# Reading an antibody interface on trigger factor

The starting design was an antibody Fv modelled against the FKBP-type PPIase domain of trigger factor from Alcanivorax borkumensis. Its heavy chain (HC) laid a long CDR-H3 loop across the target, with the light chain (LC) alongside. All structures and binding effects described here were computed, not measured.

Target: GDRVNIDFKGLKDGEAFEGGTAEGQNLELGSGQMIPGFEDGIVGMKAGEEKDIDVTFPEDYQSEDLKGQAVVFHIKVNKVEGKALP

Starting design: VH: QVQLPESGPRLVKPSETLSLTCSVSGESINSKDYAWTWIRQHPGKGLEWIGNIKYSGSTDYSPSLKTRLTISIDTSKNQFYLRLNSATAADTAVYYCARESPMSFFMEHPSLSLDVWGQGTTVTVSS VL: DIVMTQSPLSLPVTPGEPASISCRSSQSLLYSRGSNYLDWYLQKPGQSPQLLIYLASFRASGVPDRFSGSGSGTYFTLKISRVEAEDVGVYYCMQNLQTPYTFGQGTKVEIK

Predicted complex (target, then binder):
């Protein structure tokens, strides 16, 4: 899939939660590595675009505070590096 | 902003207990998502993870040290501690405390990484 | 215990040149289909170690983008695209898939 460079900030009830914020990270879309809904929310975004996406953590997630919780990730796409499938 | 100074005796006699304190400043030790960690570095050698403790008192210890090792926490003092019984010369090292922090609560399978370290304190076990 | 093996153990560099350090684990660090539980740390002279890379490829806050991590399973690489004088020190990989967490032997990067 496409490779993007993004900044993001995770918010639970309007408050940033620990471990949910990062800047300048490279992500390959379609990797399946992210929590469900995260990658899907980024598909189609262009460089410079910002978007809020709603994500619900799995009920069995490792974090006691986040498991089963609905959160919002604020995402900014810094770069898009398209890559055709081989 | 977060600091983890180590303190305790710099010289320990063989067979005695090596005891260190990590004082956490700039945040509460009572966070559910962190683990509080001891790591050591032997002279001229690499790093060795000793063990950790969570705010709840739950611990995980290196098997090689487990029989001599106690890590404890006092949330009211914002401190956690290392005790290593029956010290030998092989325990001579620089001891670090560190915070295992969630870096990746955007991943389906997150990890904890050692994102804040103390300055280290040298402990010598010698007669 | 998972044994971590770094190569090379000593890496003299010229400023402005790229550098590459490898790390091999005695068993796979890939959990499920997604996460490789491998961190990279730098210990600059006279300092405590600092986190550079987590989950094999993500940069810690404040780490310059000249540092990149890659690899999966049992073989991982840290690259510095253009070495600067401030990059000298000992680099360690660490697996945090299972306790005890274990470090590689270290790679000393120094200006030649």
């Amino acid at each position: 899939g496409d490779r993007v460079n993004i900044d993001f900030k995770g918010l639970k009830d309007g408050e940033a939660f620990e471990g949910g914020t990062a800047e300048g990270q490279n992500l390959e879309l379609g990797s399946g590595q992210m929590i469900p809904g995260f990658e899907d929310g980024i598909v189609g975004m262009k460089a410079g675009e910002e978007k809020d996406i709603d994500v619900t953590f799995p009920e069995d997630y490792q974090s006691e505070d986040l498991k089963g919780q609905a959160v919002v990730f604020h995402i900014k796409v810094n770069k898009v590096e398209g890559k055709a499938l081989p | 902003q977060v600091q983890l100074p180590e303190s305790g005796p710099r010289l320990v006699k063989p067979s005695e207990t090596l005891s260190l304190t990590c004082s956490v400043s700039g945040e509460s030790i009572n966070s559910k998502d962190y683990a509080w960690t001891w790591i050591r570095q032997h002279p001229g050698k690499g790093l060795e993870w000793i063990g950790n403790i969570k705010y709840s008192g739950s611990t995980d210890y290196s098997p090689s040290l487990k029989t001599r090792l106690t890590i404890s926490i006092d949330t009211s003092k914002n401190q956690f501690y290392l005790r290593l019984n029956s010290a030998t010369a092989a325990d001579t090292a620089v001891y670090y405390c560190a915070r295992e922090s969630p870096m990746s609560f955007f991943m389906e399978h997150p990890s904890l990484s050692l994102d804040v370290w103390g300055q280290g304190t040298t402990v010598t076990v010698s007669s | 215990d998972i044994v971590m093996t770094q190569s090379p153990l000593s890496l003299p560099v010229t400023p402005g040149e790229p550098a590459s350090i490898s790390c091999r684990s005695s068993q796979s660090l890939l959990y499920s289909r997604g996460s490789n539980y491998l961190d990279w740390y730098l210990q600059k002279p006279g300092q405590s170690p600092q986190l550079l890379i987590y989950l094999a490829s993500f940069r810690a806050s404040g780490v310059p983008d000249r540092f990149s991590g890659s690899g999966s399973g049992t073989y991982f690489t840290l690259k510095i695209s253009r070495v600067e004088a401030e990059d000298v020190g000992v680099y360690y990989c660490m697996q945090n898939l299972q306790t005890p967490y274990t470090f590689g032997q270290g790679t000393k990067v120094e200006i030649k």

Numbering runs sequentially along each chain. At the centre, HC Phe106 sat among target Phe8, Met34, Phe38 and Phe73, while the backbone of HC residues 105 to 108 hydrogen-bonded to target loops. CDR-H1 reached target Glu18 and Ser63, and the LC met target Gly24, Gln25 and Gln33. Each mutant was made from the running best and compared with it.

## CDR-H1 and the central pocket

The first edit was HC Tyr34 to His, in CDR-H1, where the tyrosine had leaned on target Glu18 and hydrogen-bonded to it. Predicted affinity increased, and this mutant became the running best. Histidine kept both interactions, so the contacts alone did not explain the gain.

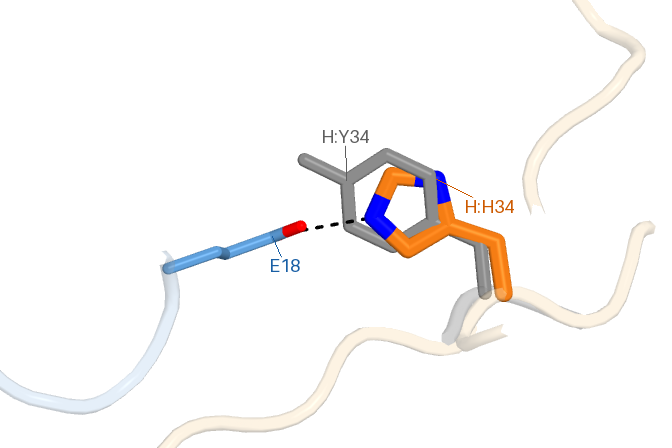
HC Tyr34 to His beside target Glu18, with the old side chain gray, the new one orange and the target residue blue. Each close-up shows one of several predicted models, with close polar atoms joined by dashes; the description keeps to bonds found in a majority of the models.

HC Phe106 to Val changed the ring lodged in the target's hydrophobic pocket. Predicted binding was much weaker. Valine reached the same pocket residues and kept the backbone hydrogen bond to target Ile35, but probably filled the space less completely.

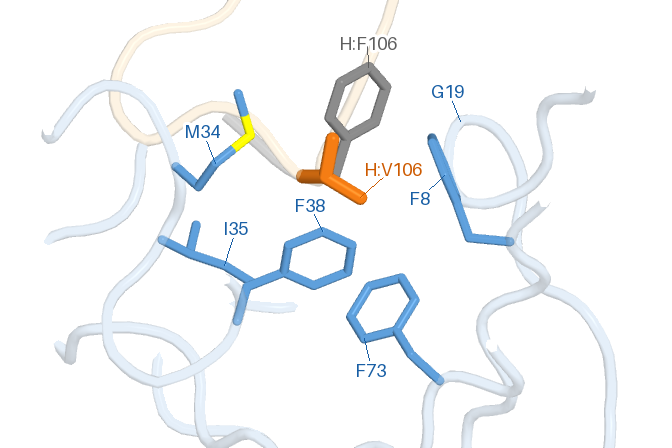
HC Phe106 to Val among target Phe8, Met34, Ile35, Phe38 and Phe73.

## CDR-L2 and the wider site

LC Arg59 to His altered a CDR-L2 residue whose side chain had bonded to the backbone of target Gly24. Predicted affinity decreased, so arginine stayed. The bond from the LC backbone to target Gln25 survived, but the one to target Gly24 was lost, probably because histidine lacked the reach.

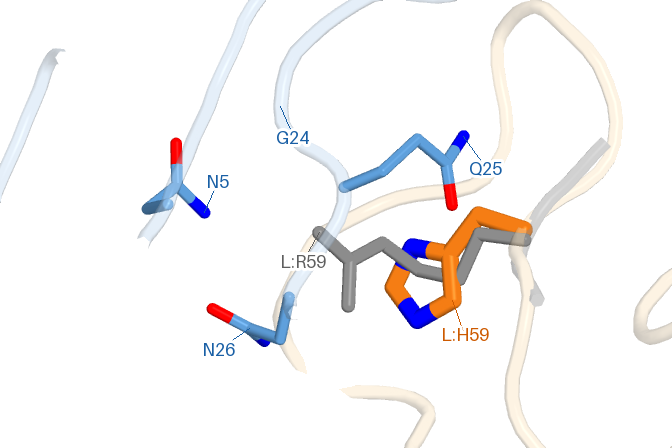
LC Arg59 to His near target Gly24 and Gln25.

The next mutant combined HC His34 to Asn, HC Phe106 to Met and LC Phe58 to Val. The old residues had touched target Glu18, the pocket and target Gln25, respectively. Together, the edits were expected to reduce affinity sharply. Asparagine made no lasting contact and methionine lost target Met34, while valine still met target Gln25. Several contacts may have loosened at once, and no single edit could be blamed.

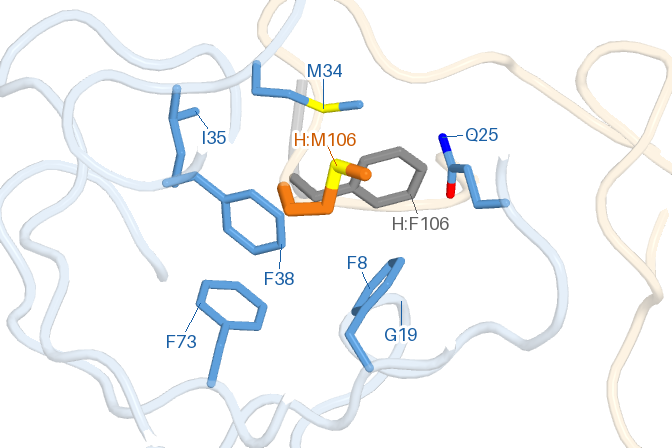
HC Phe106 to Met among target Phe8, Met34, Phe38 and Phe73.

## The flanks of CDR-H3

HC Pro110 to Phe replaced a proline that had rested against target Tyr61 and Gln62. Predicted affinity fell steeply. Phenylalanine kept those neighbours and added target Ser63, but HC Phe106 lost target Phe73, and HC His34 and Pro102 stopped packing against target Glu18. Proline restricts the backbone, so removing it may have shifted the whole loop.

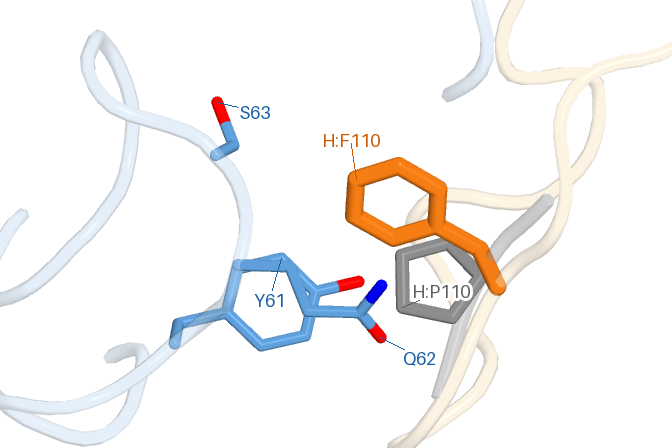
HC Pro110 to Phe beside target Tyr61, Gln62 and Ser63.

HC Ser101 to Tyr, Phe106 to Ser and Pro110 to Gly came together. The original serine had grazed target Glu18, the phenylalanine had occupied the pocket, and the proline had met target Tyr61 and Gln62. Predicted binding was far weaker. The complex could not be modelled reliably, leaving its contacts unknown, though a polar residue in the pocket and a floppier loop were plausible costs.

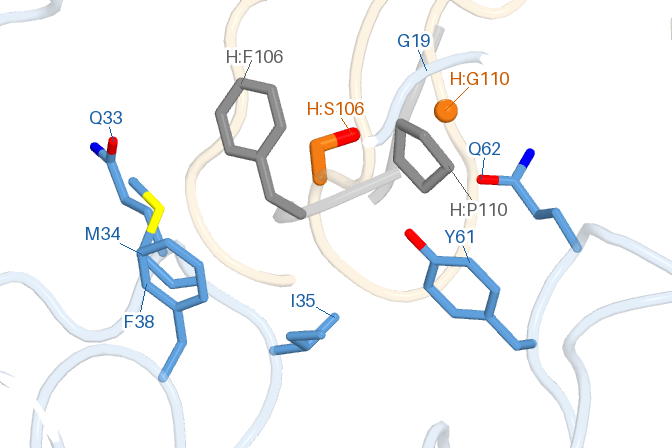
HC Phe106 to Ser and Pro110 to Gly, overlaid on the earlier pose near target Met34, Phe38, Tyr61 and Gln62.

HC Pro110 to Leu put an aliphatic side chain where proline had touched target Tyr61 and Gln62. This edit was expected to reduce affinity greatly. Leucine held target Gln62 but lost Tyr61. As with phenylalanine, packing around target Glu18 gave way to a salt bridge from HC Arg99, again suggesting that proline had set the loop's shape.

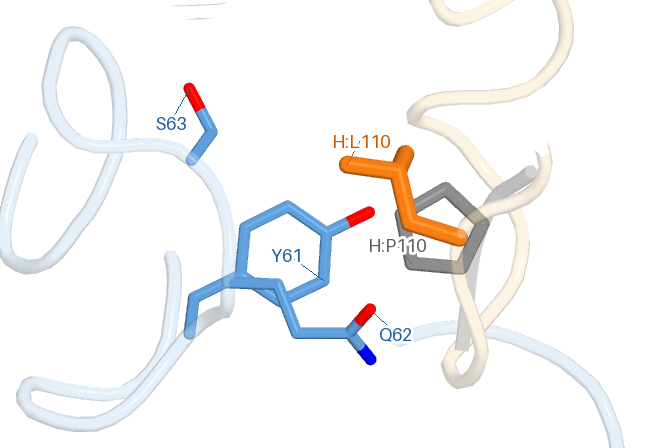
HC Pro110 to Leu beside target Tyr61, Gln62 and Ser63.

HC Ser104 to Thr added a methyl group to a residue that had only brushed target Gly19 and Tyr61. Predicted affinity dropped sharply, and the running best was unchanged. No dependable binding geometry emerged to explain this, although the loop may have had little tolerance for branching there.

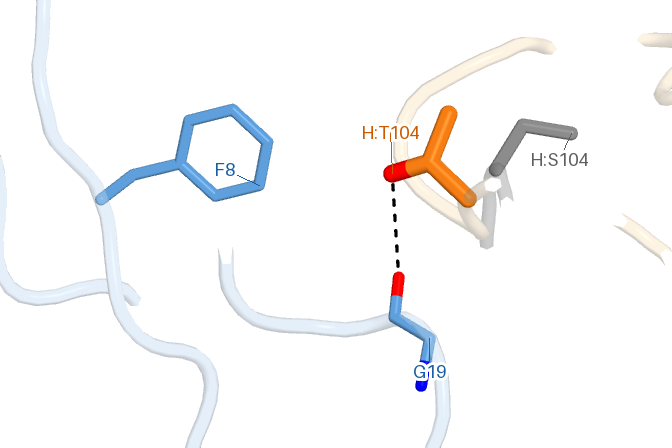
HC Ser104 to Thr near target Phe8 and Gly19.

## The tip of CDR-H3

HC Met107 to Val shortened a residue that had lain against target Gln33 and Met34, with its backbone bonded to target Tyr61. Predicted binding was stronger, and valine joined the running best. It gave up target Met34 but kept the other contacts, while LC Phe58 gained packing against target Gln33. A compact side chain may have let the neighbouring LC settle closer.

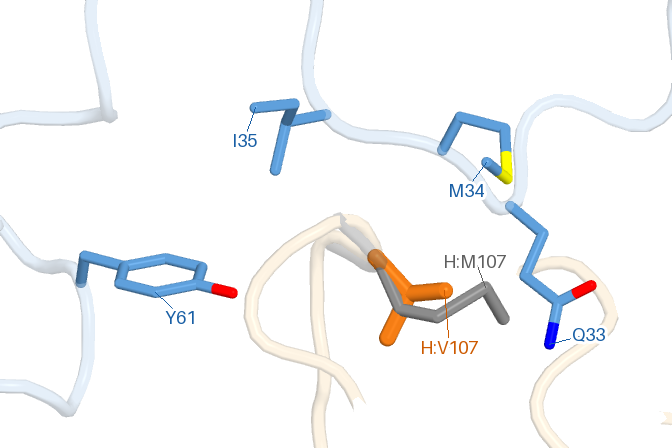
HC Met107 to Val near target Gln33, Met34 and Tyr61.

HC Phe106 to Val was then tried on this new background, where the ring had touched target Phe8, Met34 and Phe73. Predicted affinity again decreased greatly. Valine reached all of these and target Phe38 too, which suggested that touching the pocket's walls was no substitute for filling it with an aromatic ring.

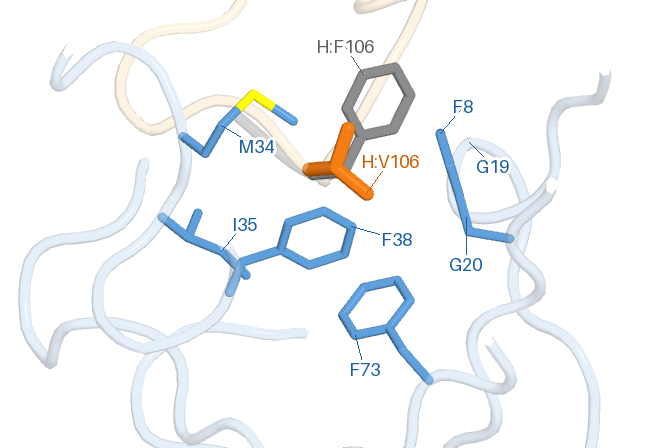
HC Phe106 to Val among target Phe8, Met34, Phe38 and Phe73.

HC Val107 to Trp placed a double ring where valine had met target Gln33. Predicted binding became much weaker. The antibody could not be placed with confidence, so crowding was only a possible explanation.

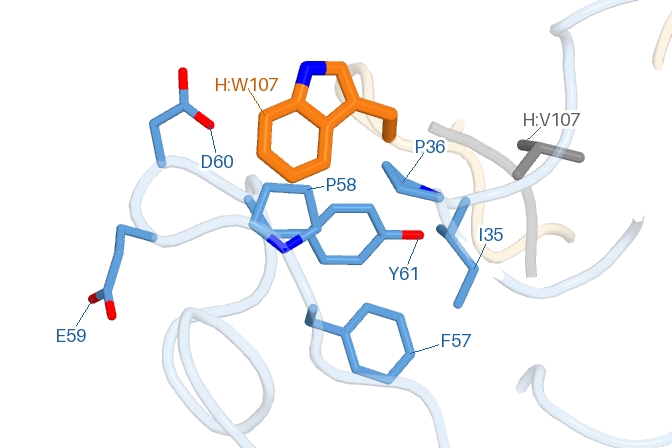
HC Val107 to Trp, overlaid on the earlier pose near target Ile35, Pro36, Phe57 and Tyr61.

HC Val107 to Tyr tested a single ring at the same contact with target Gln33. The result was a large decrease in predicted affinity. Tyrosine picked up target Met34, but LC Phe58 lost target Gln33. This echoed the arrangement with methionine and fitted a preference for a small side chain.

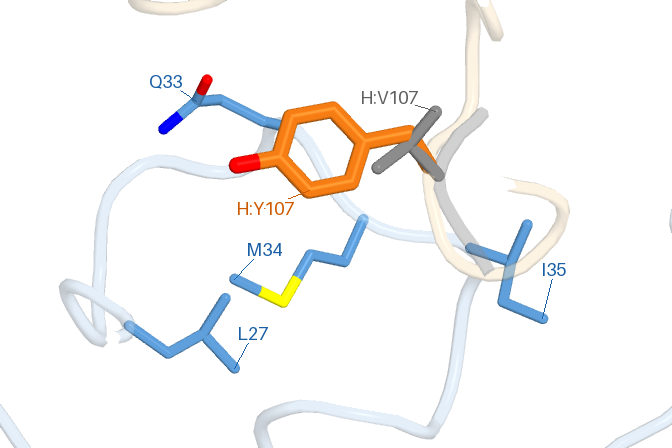
HC Val107 to Tyr near target Leu27, Gln33, Met34 and Ile35.

Another mutant joined HC His34 to Tyr, Met103 to Leu and Val107 to Leu. The old residues had, in turn, bonded to target Glu18, skimmed Gly19 and pressed against Gln33. The combination was expected to reduce affinity substantially. HC Tyr34 kept its hydrogen bond without the packing, and HC Leu103 remained peripheral. HC Leu107 reached target Met34, while LC Phe58 again lost target Gln33. Undoing both earlier gains probably contributed, though the edits' shares could not be separated.

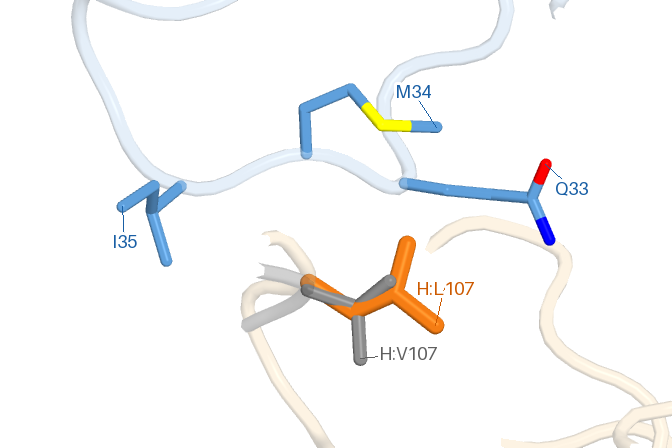
HC Val107 to Leu beside target Gln33, Met34 and Ile35.

## The target loops around Gln33 and Glu18

HC Phe105 to Met, HC Glu108 to Arg and LC Gly34 to Asp were made together. The phenylalanine had nestled among target Phe17, Gly19, Tyr61, Ser63 and Leu66. The glutamate had bonded to target Gln33 only backbone to backbone, and the glycine had scarcely reached that residue. Predicted affinity increased, and all three edits entered the running best.

Methionine preserved the ring's contacts, and aspartate packed against target Gln33. Arginine added hydrogen bonds to the backbone of target Gly32 and Met34 and lay against target Pro36. Unlike glutamate, its side chain can donate hydrogen bonds to carbonyls, a plausible benefit that no mutant isolated.

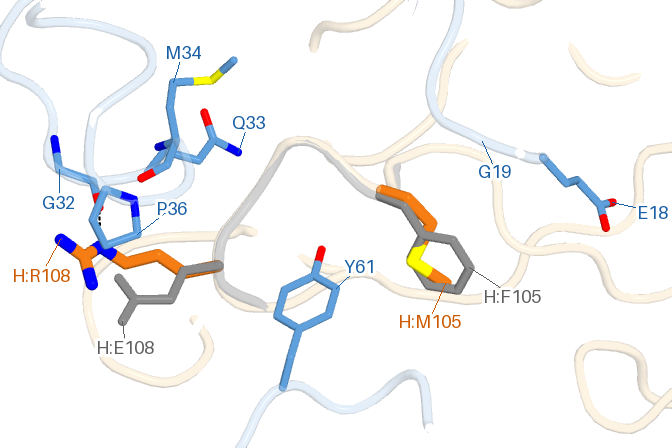
HC Phe105 to Met and Glu108 to Arg near target Gly19, Gly32, Gln33, Met34, Pro36 and Tyr61.

HC Ser101 to Asp changed the CDR-H3 serine at the fringe of target Glu18. Predicted binding was weaker. The two negative charges sat close together, and HC His34 and Pro102 lost their packing against target Glu18, consistent with repulsion.

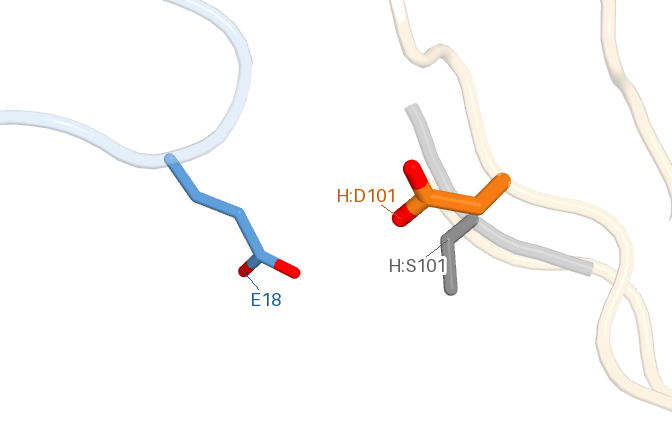
HC Ser101 to Asp beside target Glu18.

HC Ser101 to Glu gave that same light contact with target Glu18 a longer side chain. Predicted affinity decreased here too, and serine stayed. The like charges remained close and the same packing disappeared, so extra length apparently offered no escape.

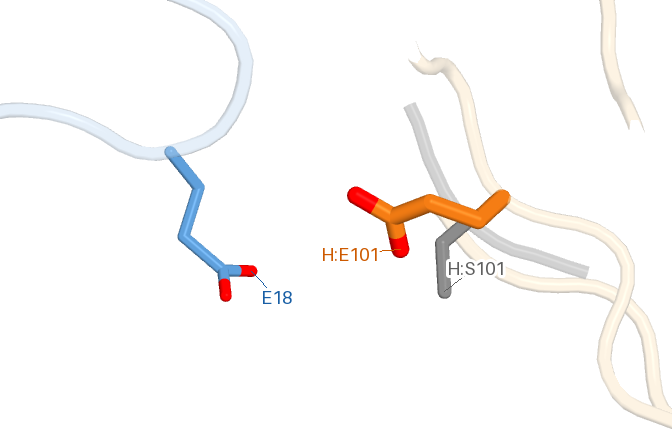
HC Ser101 to Glu beside target Glu18.

HC Met103 to Pro, Arg108 to Leu and Leu114 to Met were combined within CDR-H3. The methionine had grazed target Gly19, the arginine had engaged the target loop from Gly32 to Pro36, and the leucine had made no stable contact. Predicted binding was far weaker. HC Leu108 kept only the backbone bond to target Gln33, neither of the other new residues held the target, and HC His34 lost target Glu18. Both the missing arginine bonds and a proline-induced change in loop shape may have mattered.

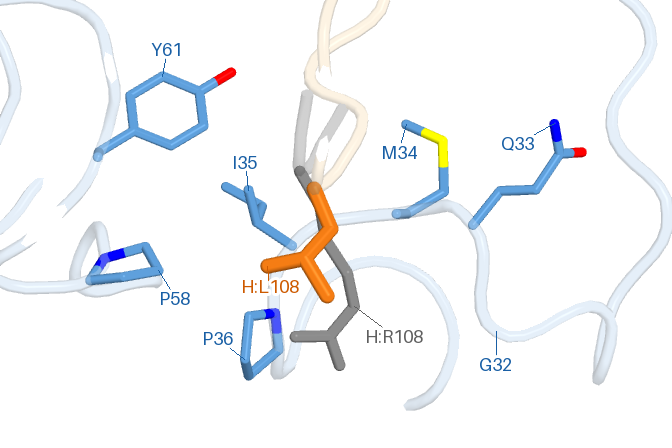
HC Arg108 to Leu near target Gly32, Gln33, Met34 and Pro36.

## The whole interface

The overall best design carried HC Tyr34 to His, Phe105 to Met, Met107 to Val and Glu108 to Arg, plus LC Gly34 to Asp. Its interface was modelled with confidence, and its predicted binding was much stronger than the starting design's.

Final design: VH: QVQLPESGPRLVKPSETLSLTCSVSGESINSKDHAWTWIRQHPGKGLEWIGNIKYSGSTDYSPSLKTRLTISIDTSKNQFYLRLNSATAADTAVYYCARESPMSMFVRHPSLSLDVWGQGTTVTVSS VL: DIVMTQSPLSLPVTPGEPASISCRSSQSLLYSRDSNYLDWYLQKPGQSPQLLIYLASFRASGVPDRFSGSGSGTYFTLKISRVEAEDVGVYYCMQNLQTPYTFGQGTKVEIK

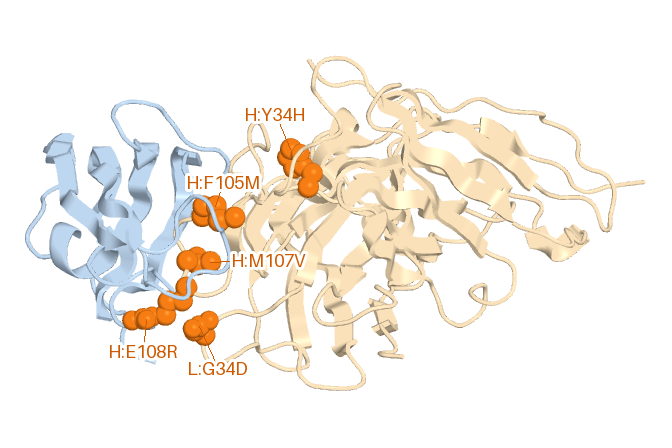
The final complex, with the target pale blue, the binder pale orange and side chains that differ from the start as orange spheres.

The predictions favored a CDR-H3 that hydrogen-bonded through its backbone and seated HC Phe106 in the aromatic pocket. Around that anchor, they favored a compact valine at HC 107 and retention of HC Ser104 and Pro110, probably for loop shape. Hydrophobic HC Met105, hydrogen-bonding HC Arg108 and LC Asp34 were favored as a set. At the edges, the preferred partners were HC His34 for target Glu18 and LC Arg59 for the backbone of target Gly24.

The predictions argued against shrinking the pocket anchor, enlarging HC 107, replacing HC Pro110 or placing an acid at HC 101 beside target Glu18. Extra local contacts did not ensure stronger predicted binding, particularly when packing elsewhere was lost.